# Designing a minibinder against a globin-sensor protein

The target is a globin-sensor domain-containing protein from a Hyphomicrobiales bacterium.

Target sequence: MNATARNLLNHHEAFVDLTASDKAAAEVAWTIIGPQLPKVIDAFYEHLARIRQDRQLIGIDVEALKKKQFAYWEMMFAGNLKGVFEAQSKHIVAKHKARDIRLSTYLGSYGWYGIRFMAMIEGAEIPEGMTASSIMAAIHKLIVLDMMVASDAYDNFTLL

Starting binder: SLKEELSRRFGEFMSDDGRRHQDSLPDGDLELQAIILQSLLVNVADSPKGTDEQIAAGIAILRAVKPLLPKETADQVERTIRFLRNR

Predicted structure:
């Protein structure tokens, strides 16, 4: 990752105030979310079909895509933000734009997942020294950071 | 080269279909071009103004480019062609 890309990532981390405490909370969040995430991902694609937003999936091996989505969320909750930045700027956004997926739709998907992640935390047993609200805040910061990275990639990507 | 020729054929197809040029076609990236063409052909198939000749022409380009694509995208292309032919 070059110096310009590192500066941009540092800016986003500072903007959302992502602290070491938030990163620790994200690891705890993953222990709660990770086991249930395959079902959430399945539900996401069922939701797209229900609202007739699944035409962009024609030709796609959806089961392979679900595995990629799982790995992506795992990387984010593990705090591998360099990997998140590289995946978004080099691959994910380019392919979304190529399938004519609007940035607004892409960002809406984060909202859909975020609500479900928050519900999982609210229903879970929380380790001593943390609160459900502190874990939810960490999740929110990570999602917003990822949305900022994706938005930058949408602005900078040229199909021609 | 073969890649340059296929990119040119893709650009000609996009122009004939009336699609806006720059925002839809990454120069020199056959994989992204193939993804864009797949999306375009699905839209053409859904359009009342879309013709079987447009679909056939697009499929021909996808078939020509398929051997040059990464496996995942080549498989994607094959599934899209199957969908278009069975519509």
């Amino acid at each position: 990752m070059n110096a310009t890309a590192r500066n941009l990532l540092n800016h986003h981390e500072a903007f959302v105030d992502l602290t070491a405490s938030d990163k620790a909370a994200a690891e705890v969040a993953w222990t709660i979310i990770g086991p249930q995430l395959p079902k959430v991902i399945d539900a996401f694609y069922e939701h797209l079909a229900r609202i007739r937003q699944d035409r962009q999936l024609i030709g796609i091996d959806v089961e392979a895509l679900k595995k990629k989505q799982f790995a992506y969320w795992e990387m984010m909750f593990a705090g591998n933000l360099k990997g998140v930045f590289e995946a978004q700027s080099k691959h994910i956004v380019a392919k979304h734009k190529a399938r004519d997926i609007r940035l607004s739709t892409y960002l809406g998907s984060y909202g859909w997942y975020g609500i479900r992640f928050m519900a999982m935390i609210e229903g879970a047993e929380i380790p001593e020294g943390m609160t459900a609200s502190s874990i939810m805040a960490a999740i929110h910061k990570l999602i917003v950071l990822d949305m900022m990275v994706a938005s930058d990639a949408y602005d900078n990507f040229t199909l021609l | 080269s073969l890649k340059e020729e296929l990119s040119r054929r893709f650009g000609e197809f996009m122009s004939d279909d009336g699609r806006r040029h720059q925002d839809s076609l990454p120069d020199g990236d056959l994989e992204l071009q193939a993804i864009i063409l797949q999306s375009l052909l699905v839209n053409v198939a859904d359009s009342p103004k879309g013709t079987d000749e447009q679909i056939a022409a697009g499929i021909a380009i996808l078939r020509a480019v398929k051997p040059l694509l990464p496996k995942e995208t080549a498989d994607q292309v094959e599934r899209t062609i199957r969908f278009l032919r069975n519509r």

Every structure and binding outcome here is a computed prediction, with no experimental measurement behind it.

## Step 1

What effect does D23M have on the binder's affinity for the target?

No discernible effect is predicted. The binder's Asp23, in helix 2, makes no lasting contact with the target, and neither does methionine. Neighboring Ser24 settles against the target's Leu160 without evident benefit, so the starting design remains the incumbent.

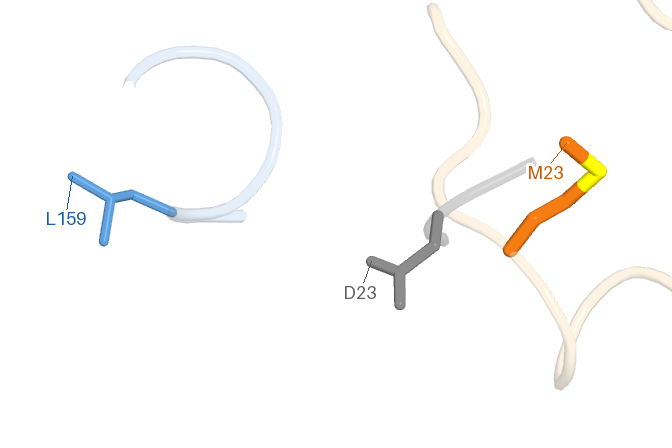
D23M near the target's Leu159, with the old side chain in gray, the new one in orange and target residues in blue. Dashes in these pictures mark polar contacts in a single prediction; the text follows the consensus of the predictions, so the two can differ.

## Step 2

Is this binder improved by S24V+D46Q+E72L?

It appears not; predicted binding worsens, and the variant cannot be placed reliably on the target. In the incumbent, Ser24 has no regular partner, but Asp46 in helix 3 and Glu72 in helix 5 form salt bridges with the target's Arg55 and Lys68. Removing both negative charges may be the cost, though no single swap can be blamed.

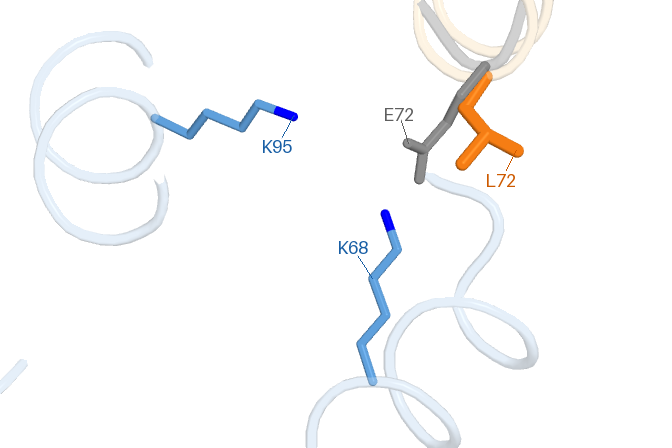
E72L with the target's Lys68 and Lys95, the variant laid onto the earlier design's pose.

## Step 3

True or false: L25Q+I35V+Q38F strengthens binding to the target.

False; modelled binding gets weaker, and no dependable pose emerges. The incumbent's loop residue Leu25 has no stable contact, and Gln38 only grazes the target's Arg99. Ile35, in helix 3, rests against the target's Lys95, Ala98 and Arg99. Shortening it is a plausible cause, but the other swaps could contribute.

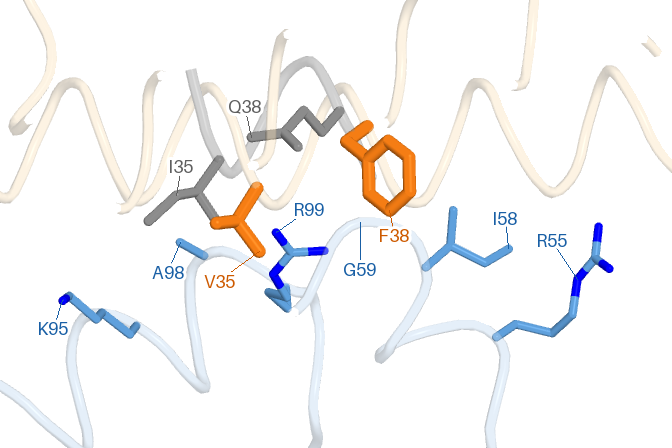
I35V and Q38F with target residues including Lys95, Ala98 and Arg99, the variant laid onto the earlier design's pose.

## Step 4

How does D27Q affect affinity?

Predicted affinity decreases, and the binder's placement becomes uncertain. Asp27 lies in a binder loop and merely brushes the target's Leu160, so its contacts do not explain the loss.

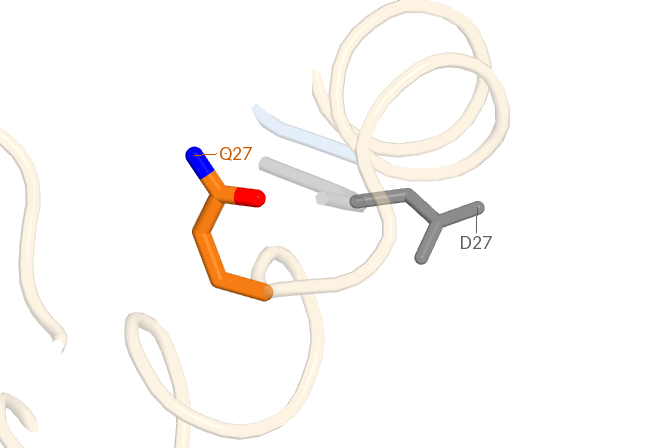
D27Q laid onto the earlier design's pose, with no target residue close enough to draw.

## Step 5

Does L25F make this a better binder?

It appears not; the prediction hardly changes. Leucine at this loop position has no consistent partner, and phenylalanine only skims the target's Leu160, against which the binder's Ser24 now rests. The ring seems to bury too little surface to matter, and the incumbent stays.

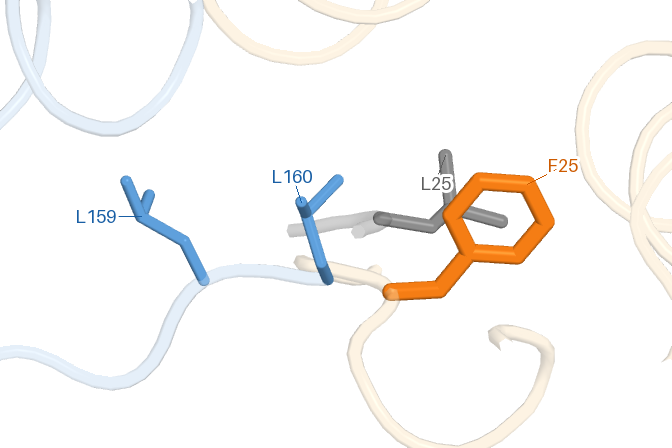
L25F beside the target's Leu159 and Leu160.

## Step 6

True or false: I35A tightens binding.

False; computed binding gets weaker, with no trustworthy pose. Here the change at binder position 35 stands alone. Isoleucine covers the target's Ala98 and lies along Lys95 and Arg99, whose side chains are largely nonpolar below their charged tips. Alanine's methyl group probably cannot fill that space, a reading that also fits the valine in step 3.

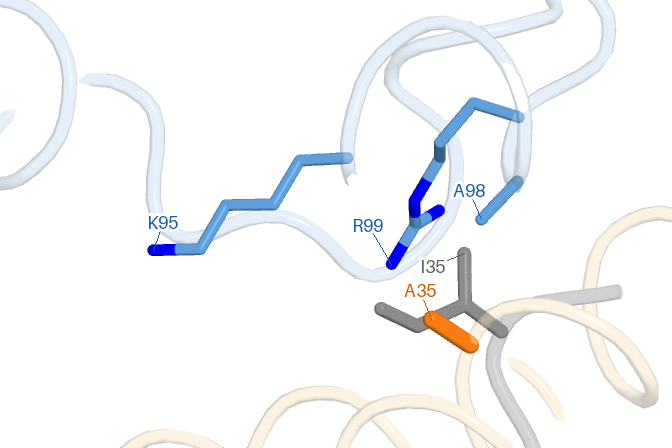
I35A with the target's Lys95, Ala98 and Arg99.

## Step 7

What does G18Q do to affinity?

Predicted affinity increases greatly, and this variant becomes the incumbent. Gly18, in binder helix 2, has no side chain to offer, whereas glutamine lies against the target's Asp100. Nearby binder residues engage too: Ser15 hydrogen-bonds to Asp100 and His21 meets the target's Lys97, although Asp17 comes close to the like charge of Asp100.

Glutamine favors a helix more than glycine does, so it may steady this segment as well as extending the interface.

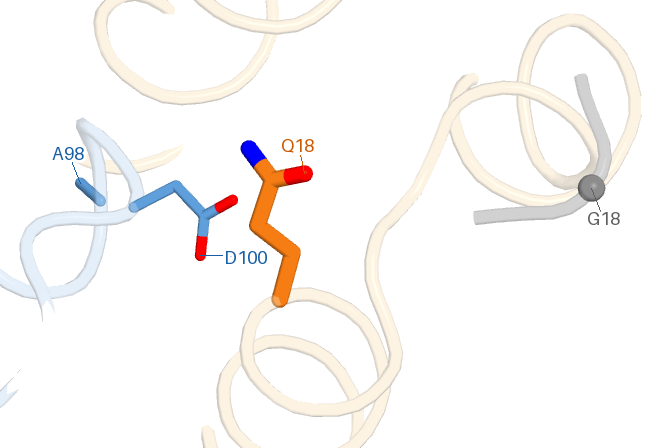
G18Q with the target's Ala98 and Asp100, the old binder laid onto the new pose.

## Step 8

Is the binder improved by D17W+L25S+S39Q?

It appears not; predicted binding worsens sharply. Replacing Asp17 removes a like charge near the target's Asp100, but also a salt bridge with its Arg102. Leu25, which in the incumbent leans on the target's Phe157, gives way to serine, and neither Trp17 nor Ser25 holds a contact. Gln39 touches the target's Arg99 as serine did.

The pose shifts, and the contacts that Ser15, Gln18 and His21 gained in step 7 disappear. That probably accounts for the drop, though which swap triggers it is unclear.

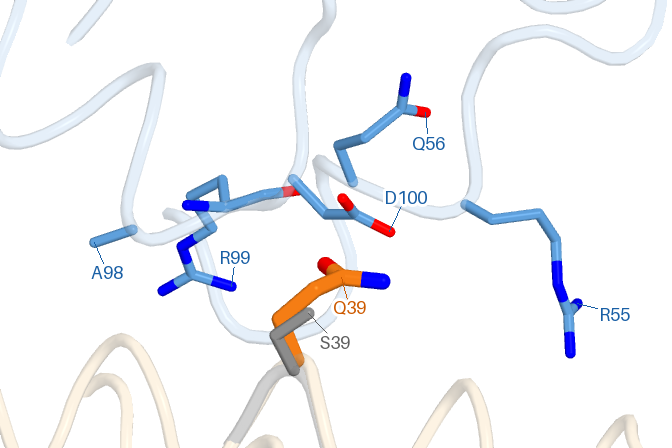
S39Q with the target's Arg55, Gln56, Ala98, Arg99 and Asp100.

## Step 9

True or false: H21F strengthens binding.

True; modelled binding improves by a wide margin, giving a new incumbent. His21, in helix 2, sits against the target's Lys97, Ala98 and Phe157. Phenylalanine keeps Lys97 and Ala98 and reaches Ala94 in place of Phe157. A wholly nonpolar ring likely suits these methyl groups and the lysine's carbon chain better than polar histidine does.

The binder's Gln18 also gains a hydrogen bond to the backbone of Ala98, and its Asp17 no longer crowds Asp100.

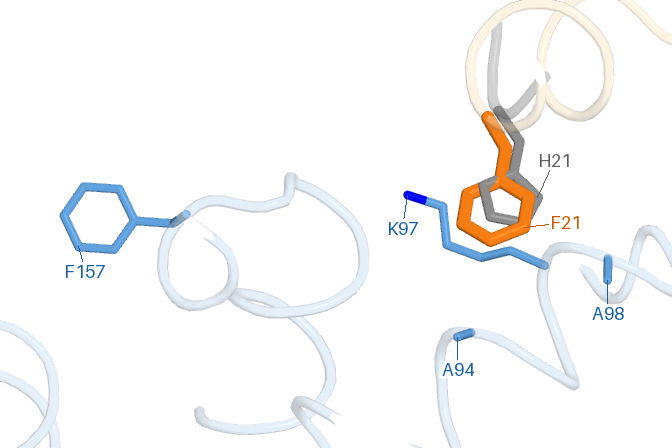
H21F with the target's Ala94, Lys97, Ala98 and Phe157.

## Step 10

What effect does S7K have on affinity?

The prediction shows essentially none, and the swap is not kept. Neither serine nor lysine at this position in binder helix 1 engages the target. Elsewhere, the binder's Gln76 loses touch with the target's Ile60 at no apparent cost.

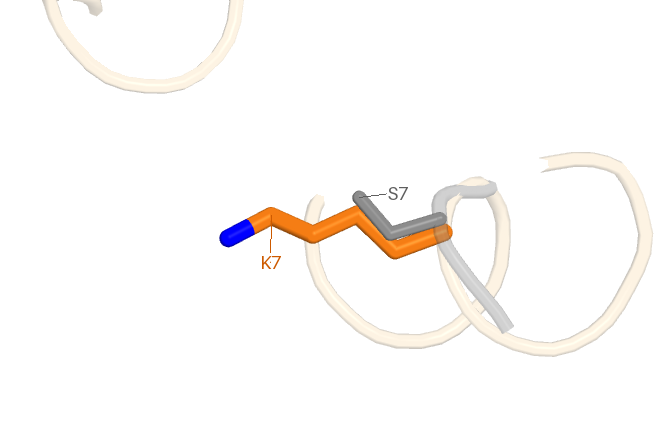
S7K, with no target residue near enough to be shown.

## Step 11

Does E31Q+N43K+F83Y improve the binder?

It appears so; predicted binding improves, and all three swaps enter the incumbent. In helix 3, Gln31 gives up glutamate's salt bridge with the target's Lys95, while Lys43 packs against Asp100 and forms a salt bridge with it, where asparagine had no partner. In helix 5, Tyr83 keeps phenylalanine's contact with the target's Ile58 and adds a hydrogen bond to Arg55.

The binder's Ile35 slips off Lys95, and Gln76 off Ile60. Either new polar interaction could help, but this step cannot separate them.

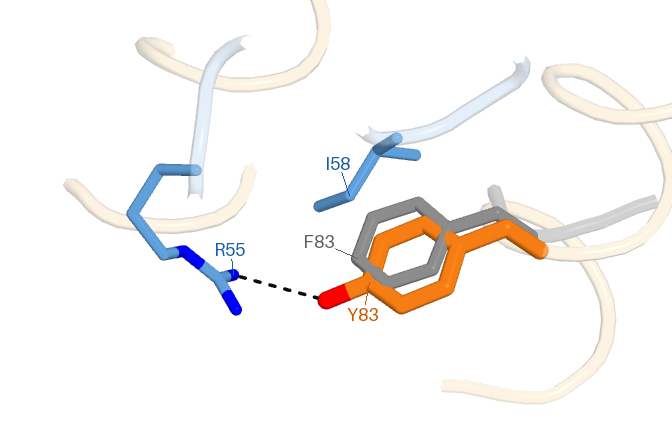
F83Y with the target's Arg55 and Ile58.

## Step 12

True or false: the reversal Y83F strengthens binding.

False; computed binding is essentially unchanged, and the incumbent keeps Tyr83. Phenylalanine loses the hydrogen bond to the target's Arg55 but still lies on Ile58. The hydroxyl thus seems dispensable, which points to the other swaps for the gain in step 11. Lys43 is the likelier source, although it is never tested alone.

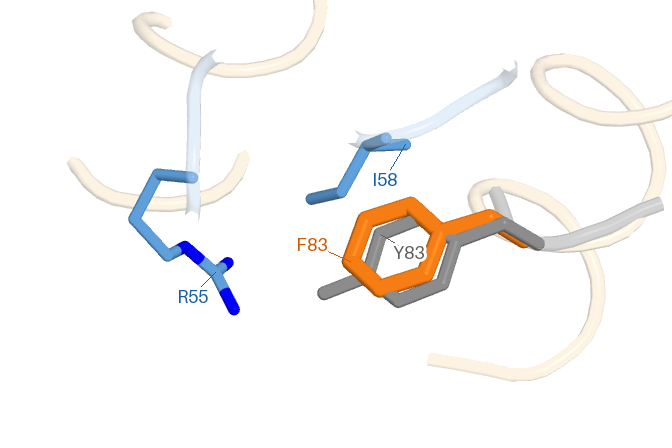
Y83F with the target's Arg55 and Ile58.

## Step 13

How does E72I affect affinity?

No appreciable change is predicted, so Glu72 stays. Its salt bridge from binder helix 5 to the target's Lys68 gives way to a glancing contact by isoleucine. Charge pairs exposed to water often contribute little, and this may be one. That shifts suspicion for step 2 toward D46Q or S24V, though the background and the replacement differ.

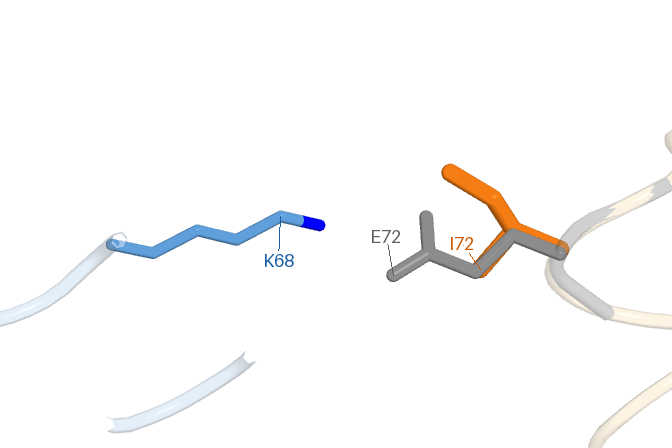
E72I beside the target's Lys68.

## Step 14

Is the binder improved by I36V?

It appears not; modelled binding holds level, and the incumbent stands. Both isoleucine and valine at this helix 3 position rest on the target's Ala98. The shorter branched side chain seems sufficient for that small hydrophobic contact.

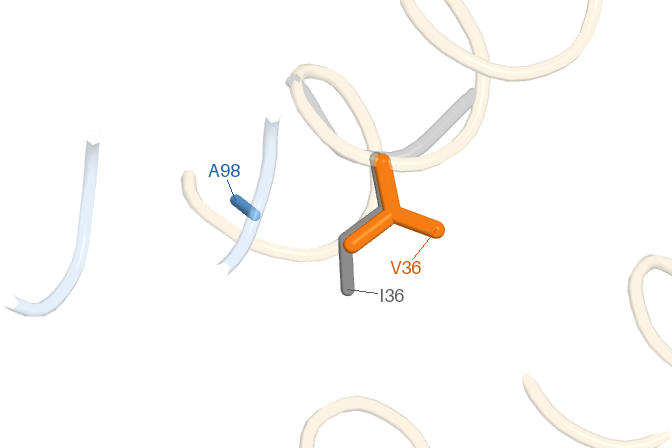
I36V against the target's Ala98.

## Step 15

True or false: F21M strengthens binding.

False; predicted binding gets much weaker. Methionine touches the same target residues as phenylalanine, namely Ala94, Lys97 and Ala98, so the partners alone do not explain it. A flat, rigid ring may cover this surface better than a flexible chain. Together with step 9, this suggests that binder position 21 needs to be both aromatic and nonpolar.

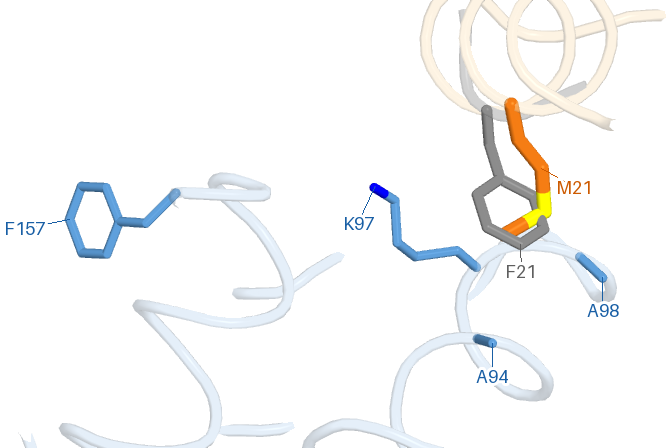
F21M with the target's Ala94, Lys97, Ala98 and Phe157.

## Step 16

What does S39E+K43P+Y83R do to affinity?

Computed affinity falls steeply, and no convincing pose is found. The swaps replace Ser39, which rests on the target's Arg99, Lys43, which pairs with Asp100, and Tyr83, which meets Ile58 and Arg55. Proline removes the positive charge and may distort binder helix 3, glutamate brings negative charge near Asp100, and arginine could be repelled by Arg55. Their separate effects are unknown.

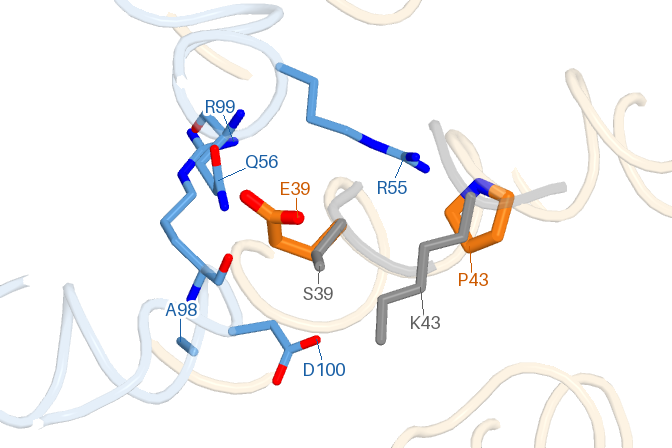
S39E and K43P with the target's Arg55, Gln56, Ala98, Arg99 and Asp100.

## Step 17

Does S15D make the binder better?

It appears not; predicted binding is far worse. Ser15, in a binder loop, hydrogen-bonds to the target's Asp100, whereas aspartate sets a like charge beside it. The binder's Gln18 also loses its hydrogen bond to the backbone of Ala98. Asp15 and Asp17 both form salt bridges with the target's Arg102, but these apparently cannot offset the repulsion and the lost bonds.

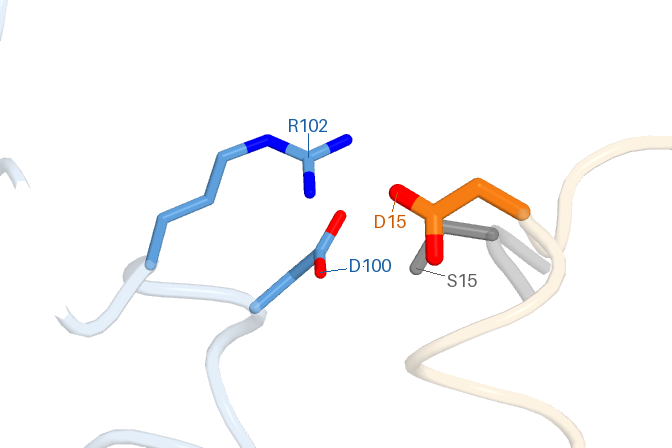
S15D with the target's Asp100 and Arg102.

## Step 18

True or false: Q76M+T80L+Y83L strengthens binding.

False; modelled binding gets weaker. All three swaps lie in binder helix 5. Met76 keeps glutamine's contact with the target's Gly59 and adds Ile60, while Leu80, like threonine, only brushes Ile58 and Gly59. Leu83 merely grazes that same pair, losing tyrosine's packing on Ile58 and its bond to Arg55. Since step 12 shows the bond to be expendable, the missing ring is a reasonable suspect, though it is not isolated.

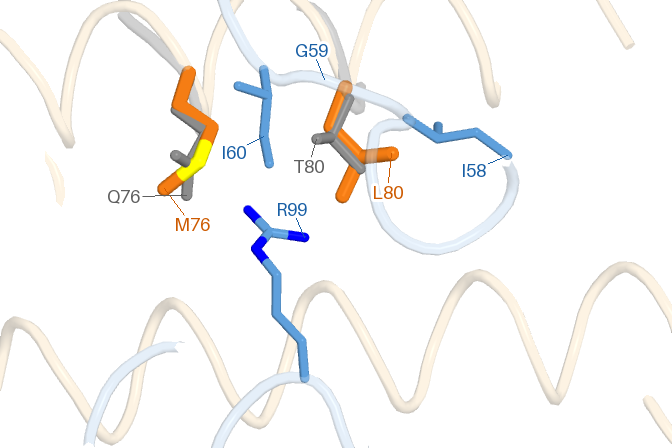
Q76M and T80L with the target's Ile58, Gly59, Ile60 and Arg99.

## Which design comes out best?

The incumbent from step 11, carrying G18Q+H21F+E31Q+N43K+F83Y, is the best overall. It is predicted to bind far better than the starting design, with a confidently modelled interface.

Final binder: SLKEELSRRFGEFMSDDQRRFQDSLPDGDLQLQAIILQSLLVKVADSPKGTDEQIAAGIAILRAVKPLLPKETADQVERTIRYLRNR

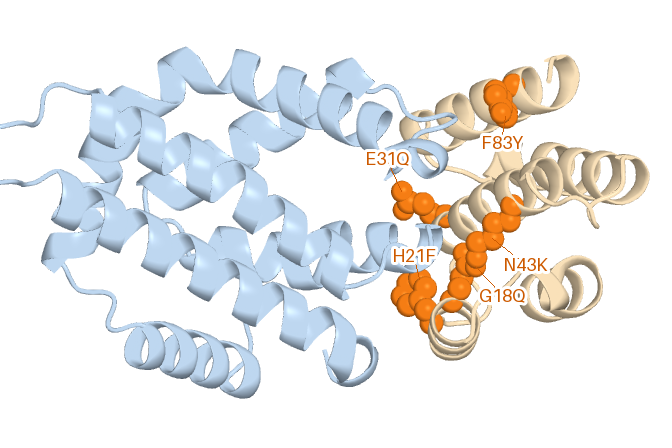
The final complex, with the target in pale blue, the binder in pale orange and side chains that differ from the start as orange spheres.

## What does this target want from a binder?

The predictions favor nonpolar cover for the target's helical stretch from Ala94 to Arg99. That means phenylalanine at binder position 21 and a full-sized isoleucine at 35, supported by Leu32, Ser39 and either isoleucine or valine at 36.

Around the target's Asp100, they favor hydrogen-bond donors and probably a positive charge: Ser15, Gln18, which also reaches the backbone of Ala98, and Lys43.

Along the target's Arg55 and the loop from Ile58 to Asp61, the favored design uses Val42, Asp46, Gln76, Arg79 and an aromatic ring at 83. Tyrosine and phenylalanine serve equally there, while the other positions are not tested singly. The salt bridge from Glu72 to the target's Lys68 appears optional.

The predictions argue against a negative charge at binder position 15, histidine or methionine at 21, alanine at 35 and, less certainly, proline at 43 or loss of the ring at 83. Glutamine at 27 also fares poorly, for reasons the contacts leave open.